The target is a KEOPS complex subunit from Thermoprotei.

Target sequence: MKIHSELVLTYGEEREAKTVYYALKPDNVFAKEGMAIKDVLENSKIKIIVELRGNHRIIGTLYSTLNEILAHVKSIEVLLKKLK

Starting minibinder sequence: MIPLIVILQEGDYELTVEVEFEKKDGKPELKIKPKASKESDDESYKKLLADFKELIPLIKKLAKLMSEIIN

Predicted structure:
Amino acid sequence: MKIHSELVLTYGEEREAKTVYYALKPDNVFAKEGMAIKDVLENSKIKIIVELRGNHRIIGTLYSTLNEILAHVKSIEVLLKKLK
Amino acid sequence: MIPLIVILQEGDYELTVEVEFEKKDGKPELKIKPKASKESDDESYKKLLADFKELIPLIKKLAKLMSEIIN
């Protein structure tokens, strides 16, 4: 079984997207057996690509991975609002 | 806007799930649009459909976080 997922985050300005992108990069660069995560910055958008190979359990793995990524993004956005 | 695309693959079968997030009157609305490459009665396709059915409630759980970020 294979899963390919793309999550797209859209910001109002390229600077906002860059800030979030670099804050995510240390935690989102991840490669292990059956999983790859990649972040792509395109102008004011961040595309987060999660690829999984394995058995039926990778559906639960996809959920956990996306949930953690989204929770991390939310935390970064909250911090950025505090610094303004 | 399509904030999430998920592609499930089992053998020669592929299911693309587009997840749209939309606000109407200040309320988030989630639209899930599945599209299969082909359909059959064989075991690989049945497994693909079972995986899709398991995925849907998990996507709905993610929708809360997606609405907080998109908003």
């Amino acid at each position: 079984m294979k899963i390919h997922s793309e999550l797209v985050l859209t910001y109002g300005e390229e600077r906002e997207a860059k800030t979030v992108y670099y804050a995510l990069k240390p935690d989102n660069v991840f490669a292990k057996e059956g999983m790859a995560i990649k972040d792509v910055l395109e102008n004011s958008k961040i595309k987060i690509i999660v690829e999984l190979r394995g058995n039926h359990r990778i559906i639960g793995t996809l959920y956990s991975t996306l949930n953690e990524i989204l929770a991390h993004v939310k935390s970064i956005e909250v911090l950025l609002k505090k610094l303004k | 806007m399509i904030p999430l695309i998920v592609i499930l693959q089992e053998g020669d079968y592929e299911l693309t799930v587009e997840v749209e997030f939309e606000k109407k009157d200040g309320k988030p609305e989630l639209k899930i649009k599945p599209k299969a490459s082909k359909e059959s009665d064989d075991e690989s396709y049945k497994k693909l459909l079972a995986d899709f059915k398991e995925l849907i409630p998990l996507i709905k759980k993610l929708a809360k976080l997606m609405s907080e970020i998109i908003n």

All structures and effects described here are computed from models of the binding interface, not measured.

The first mutant, L58G, is predicted to bind about as well as the starting design, which remains the running best. Leu58 in the binder's helix rests against target Ile59 and Tyr63, whereas glycine only grazes Tyr63. The leucine contacts therefore appear to add little.

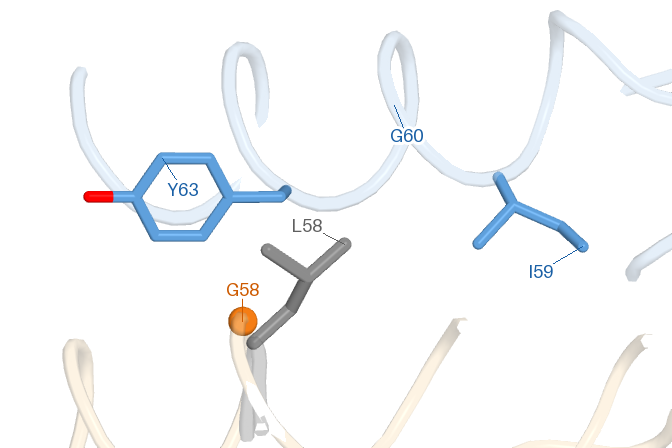
L58G, with the old side chain in gray, the new residue in orange, and target Ile59, Gly60 and Tyr63 in blue. Each close-up shows one of several predicted models, with close polar atoms joined by dashes; the description keeps to bonds found in a majority of the models.

L65I is predicted to strengthen binding and becomes the running best. This binder helix position keeps its contact with target Leu70 and exchanges Asn67 for Ala71. Isoleucine branches closer to the backbone than leucine, which may fit it better to these nonpolar neighbors.

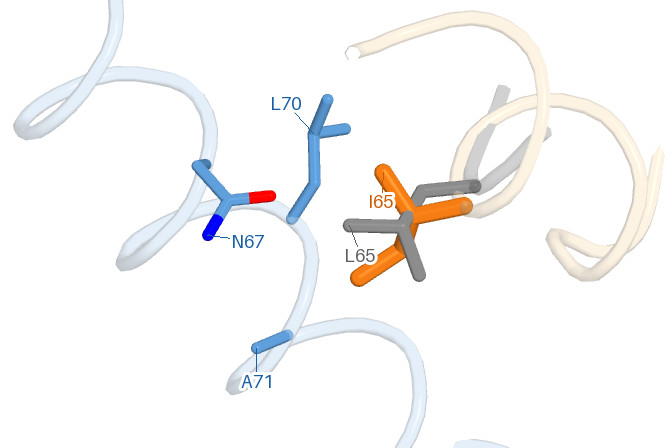
L65I beside target Asn67, Leu70 and Ala71.

The I7L mutant underperforms the running best in silico. The binder's strand keeps its backbone hydrogen bond to target His4, but leucine does not lie against that residue as isoleucine does. The lost packing and leucine's lower preference for strands may both contribute.

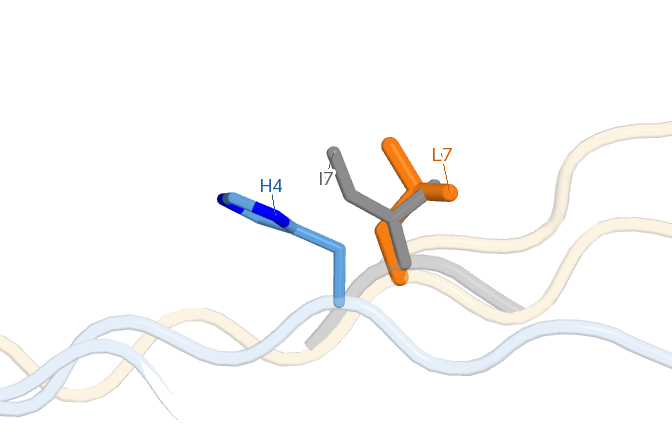
I7L beside target His4.

I69H is computed to be unfavorable. Near the end of the binder's helix, Ile69 nestles among target Leu70, Val73 and Lys74. Histidine trades this packing for a hydrogen bond to target Glu77, apparently a poor return for the nonpolar contact.

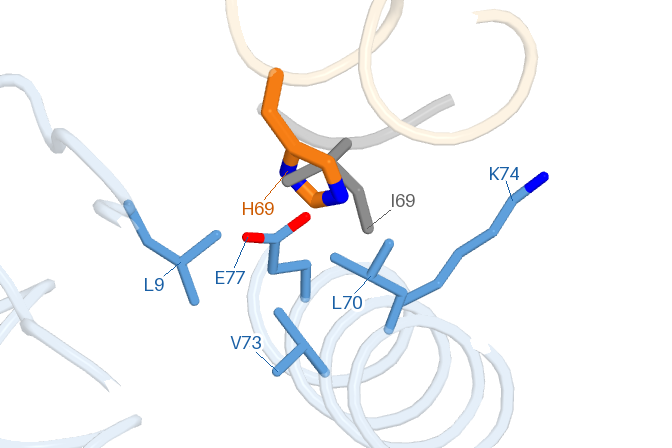
I69H with target Leu9, Leu70, Val73, Lys74 and Glu77.

With L8Q, predicted binding weakens sharply. Leu8 of the binder's strand sits against target Ile3, where a polar amide is plausibly costly to bury. The mutant cannot be placed reliably on the target, so its contacts are unknown.

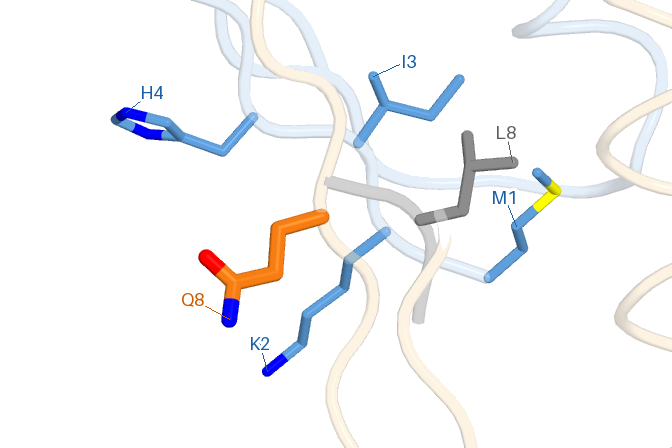
L8Q laid onto the earlier design's pose, with target Met1, Lys2, Ile3 and His4.

P3T leaves predicted binding essentially unchanged and is not kept. Threonine retains the binder strand's backbone hydrogen bond to target Val8 but loses proline's packing there. New contacts nearby, including a backbone hydrogen bond between binder Met1 and target Thr10, may compensate.

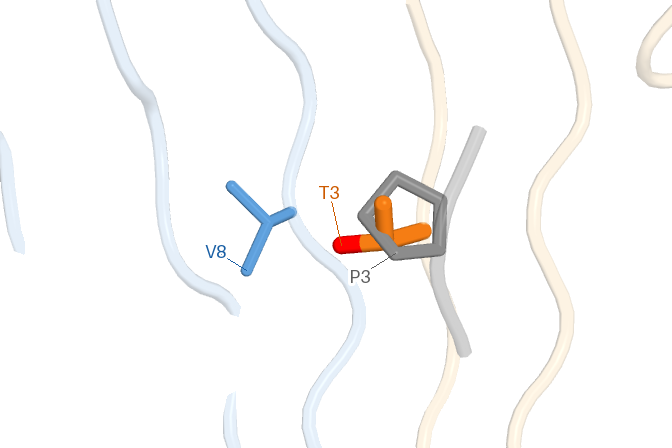
P3T beside target Val8.

N71T is neutral in silico, and the running best stands. The binder's terminal Asn71 only brushes target Thr10, and threonine finds no consistent partner, as expected for a position at the margin of the interface.

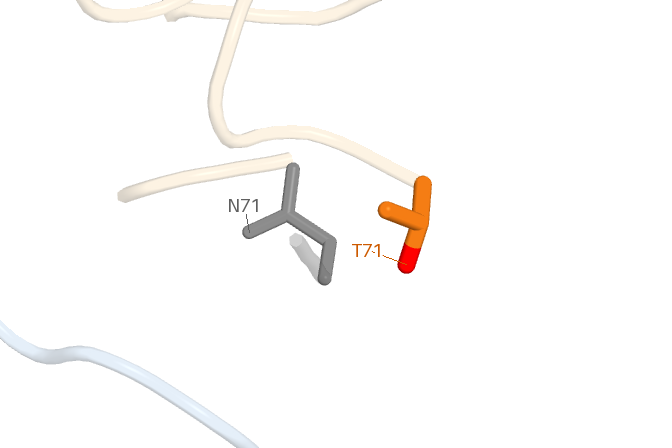
N71T, with the old binder laid onto the new pose and no target residue close enough to draw.

The L58Y mutant outperforms the running best in silico and replaces it, carrying L65I along. Tyrosine maintains the contacts with target Ile59 and Tyr63 and also reaches Gly60, while elsewhere binder Ile2 meets target Leu9. Its broad ring may cover the flat patch at Gly60 that leucine misses, which would explain a gain at a position where removing the side chain makes little difference.

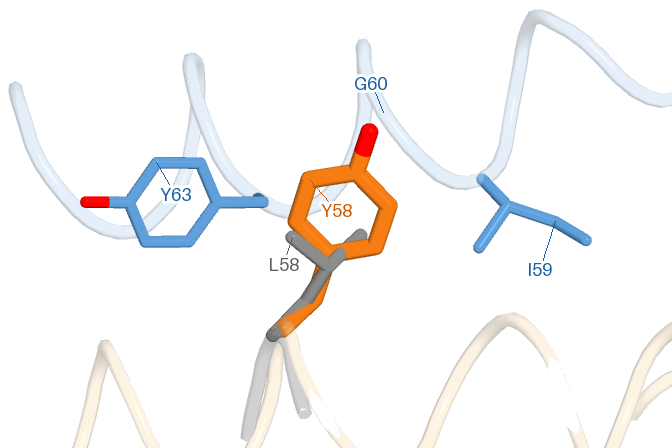
L58Y with target Ile59, Gly60 and Tyr63.

P3I is predicted to weaken binding. Like threonine, isoleucine keeps the backbone bond to target Val8 and gives up the packing, so that loss alone does not explain the result. Here binder Ile2 and Met66 also lose touch with target Leu7, which may account for the difference.

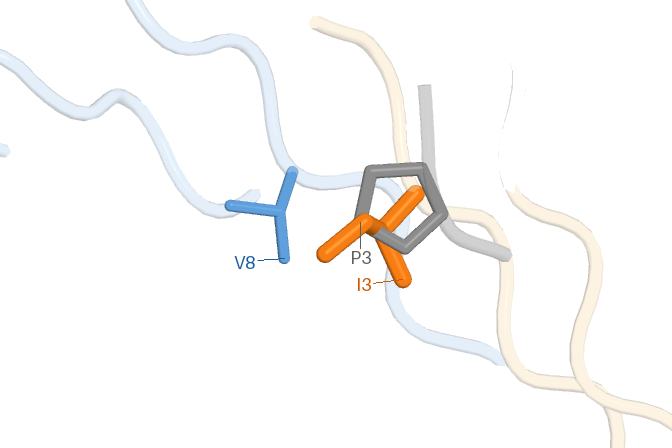
P3I beside target Val8.

I5K makes no appreciable difference to computed binding and is not carried forward. Either residue joins the binder's strand to target Glu6 through the backbone, suggesting that the side chain matters little. Binder Ile69 loses contact with target Lys74 at no evident cost.

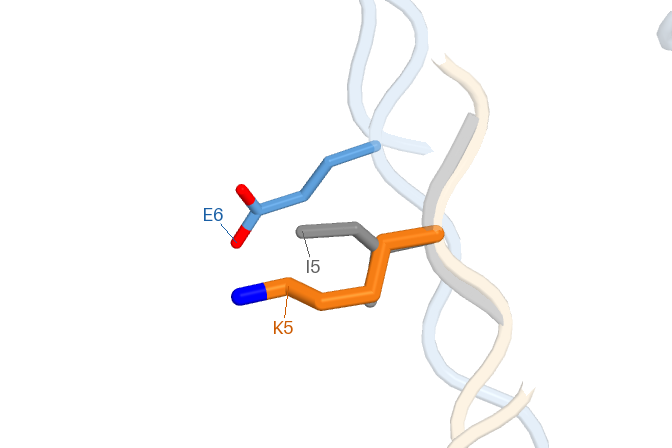
I5K beside target Glu6.

L55M is computed to be unfavorable. Both side chains reach from the binder's helix to target Ile59, so the local contact offers no explanation. Farther away, binder Ile2 and Leu4 part from target Leu7 and Leu66, respectively, hinting that the longer methionine alters how the binder is seated.

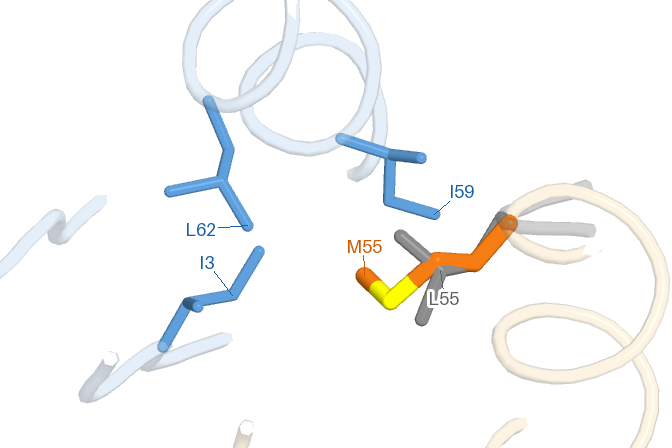
L55M with target Ile3, Ile59 and Leu62.

At the same position, L55V underperforms in silico. Valine still touches target Ile59, and binder Glu54 gains a hydrogen bond to target His56, but the same strand contacts disappear as with methionine. Since a longer and a shorter nonpolar residue both fall short, leucine's particular shape seems to matter.

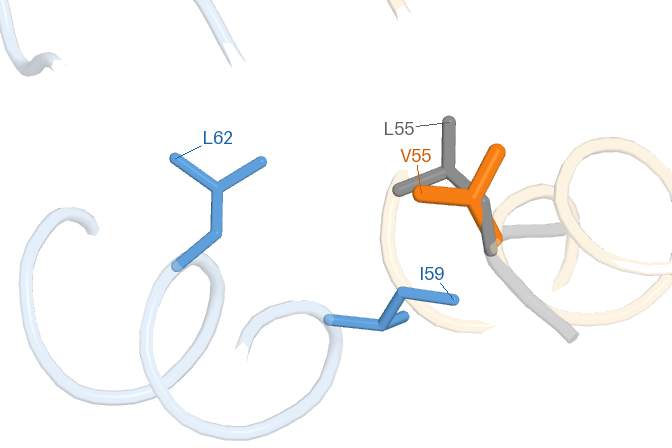
L55V with target Ile59 and Leu62.

L4R is predicted to weaken binding greatly. Binder Leu4 bridges Leu7 on the target's strand and Leu66 on its helix, a hydrophobic site that probably cannot accommodate a long, charged side chain. Modelling yields no trustworthy arrangement for the mutant complex.

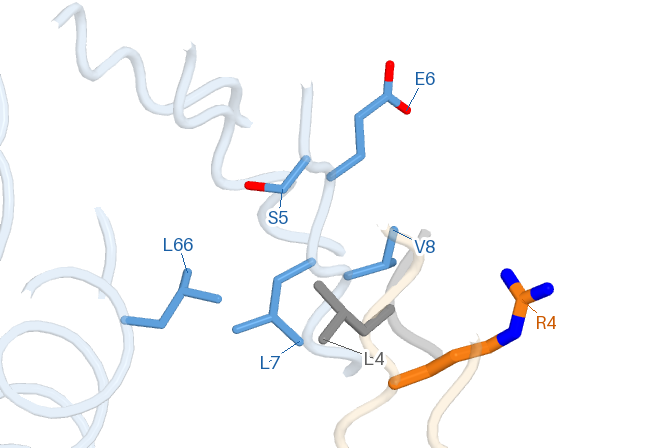
L4R laid onto the earlier design's pose, with target Ser5, Glu6, Leu7, Val8 and Leu66.

The I7A mutant underperforms by a wide margin in silico. As with leucine, the backbone bond to target His4 survives while the packing on it goes, and binder Leu4 separates from target Leu66. The larger penalty may reflect alanine's small surface and weak tendency to form strands.

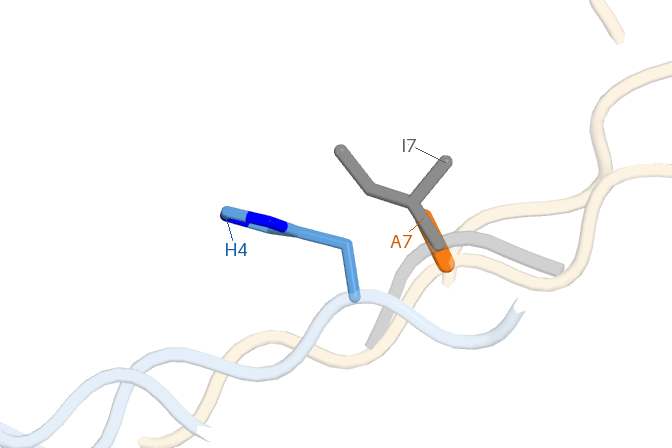
I7A beside target His4.

For I65F, the computed effect is unfavorable. Phenylalanine meets the same target residues, Leu70 and Ala71, but neighboring binder Met66 and Glu68 lose their packing against target Leu7 and Lys74, respectively. The ring may be too bulky to let this part of the helix settle closely.

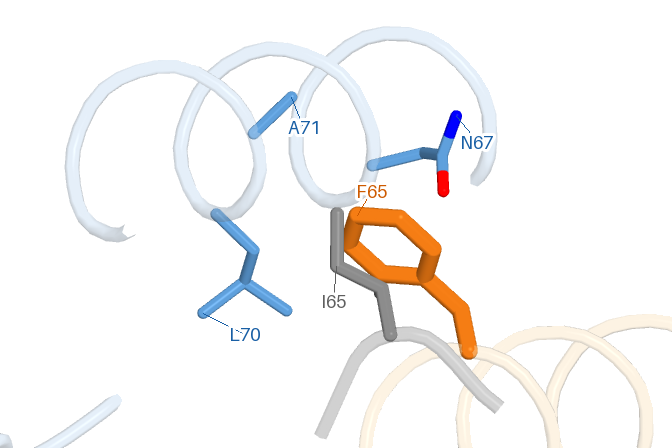
I65F with target Asn67, Leu70 and Ala71.

L55R is computed to be strongly unfavorable. Arginine remains against target Ile59, but binder Asp51 and Glu54 both lose contact with that residue, and Asp51 also leaves target Met1 while forming a hydrogen bond to target His56. A large, charged group at this nonpolar site probably disturbs the surrounding packing.

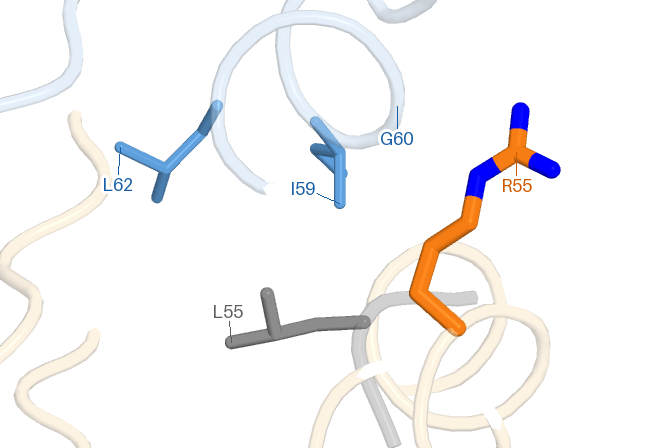
L55R with target Ile59, Gly60 and Leu62.

The I5V mutant performs on a par with the running best in silico and is not adopted. The backbone hydrogen bond to target Glu6 persists, as it does with lysine, supporting the view that this binder position contributes mainly through its main chain.

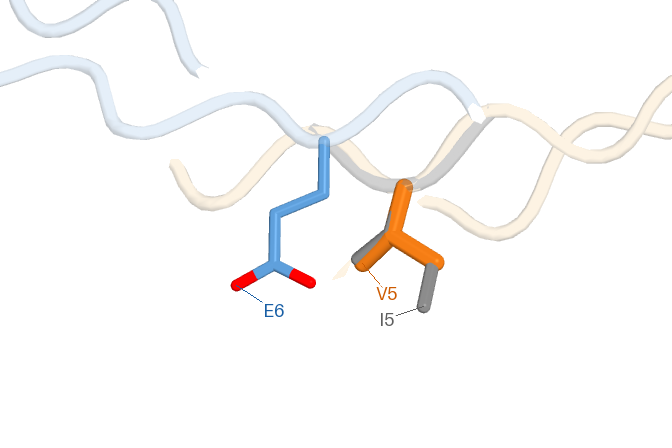
I5V beside target Glu6.

The best design overall combines L65I and L58Y and is predicted to bind more strongly than the starting design.

Final sequence: MIPLIVILQEGDYELTVEVEFEKKDGKPELKIKPKASKESDDESYKKLLADFKELIPYIKKLAKIMSEIIN

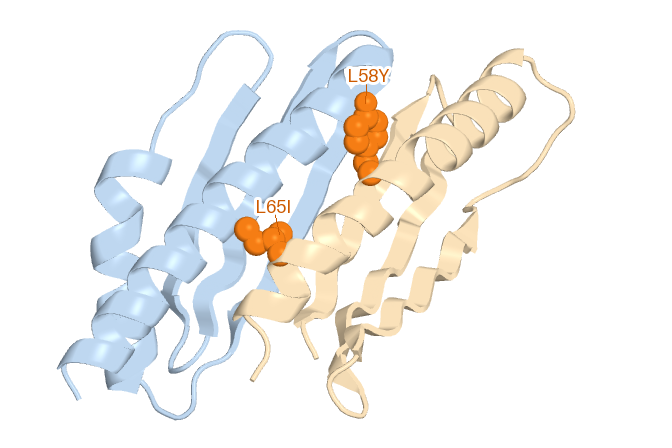
The whole final complex, with the target in pale blue, the binder in pale orange, and the side chains changed by L58Y and L65I as orange spheres.

The predictions favor a binder that pairs a strand with the target's backbone at Lys2, His4, Glu6 and Val8 and lays a helix along target Ile59 to Lys74. On the binder's strand, they favor nonpolar Leu4 against target Leu7 and Leu66, Leu8 against target Ile3, and β-branched Ile7 against target His4. Binder position 5 tolerates lysine or valine, position 71 tolerates threonine, and position 3 does better with proline or threonine than with isoleucine.

On the binder's helix, the preferred residues are leucine at 55 against target Ile59, aromatic tyrosine at 58 over target Gly60 and Tyr63, and compact, nonpolar isoleucines at 65 and 69 around target Leu70. The changes most strongly disfavored are a charged or polar side chain at binder positions 4, 8 or 55 and truncation of Ile7. The models also argue against trading the packing of Ile69 for a hydrogen bond, and against treating hydrophobic residues as interchangeable at binder positions 7, 55 and 65, where shape appears to count as well.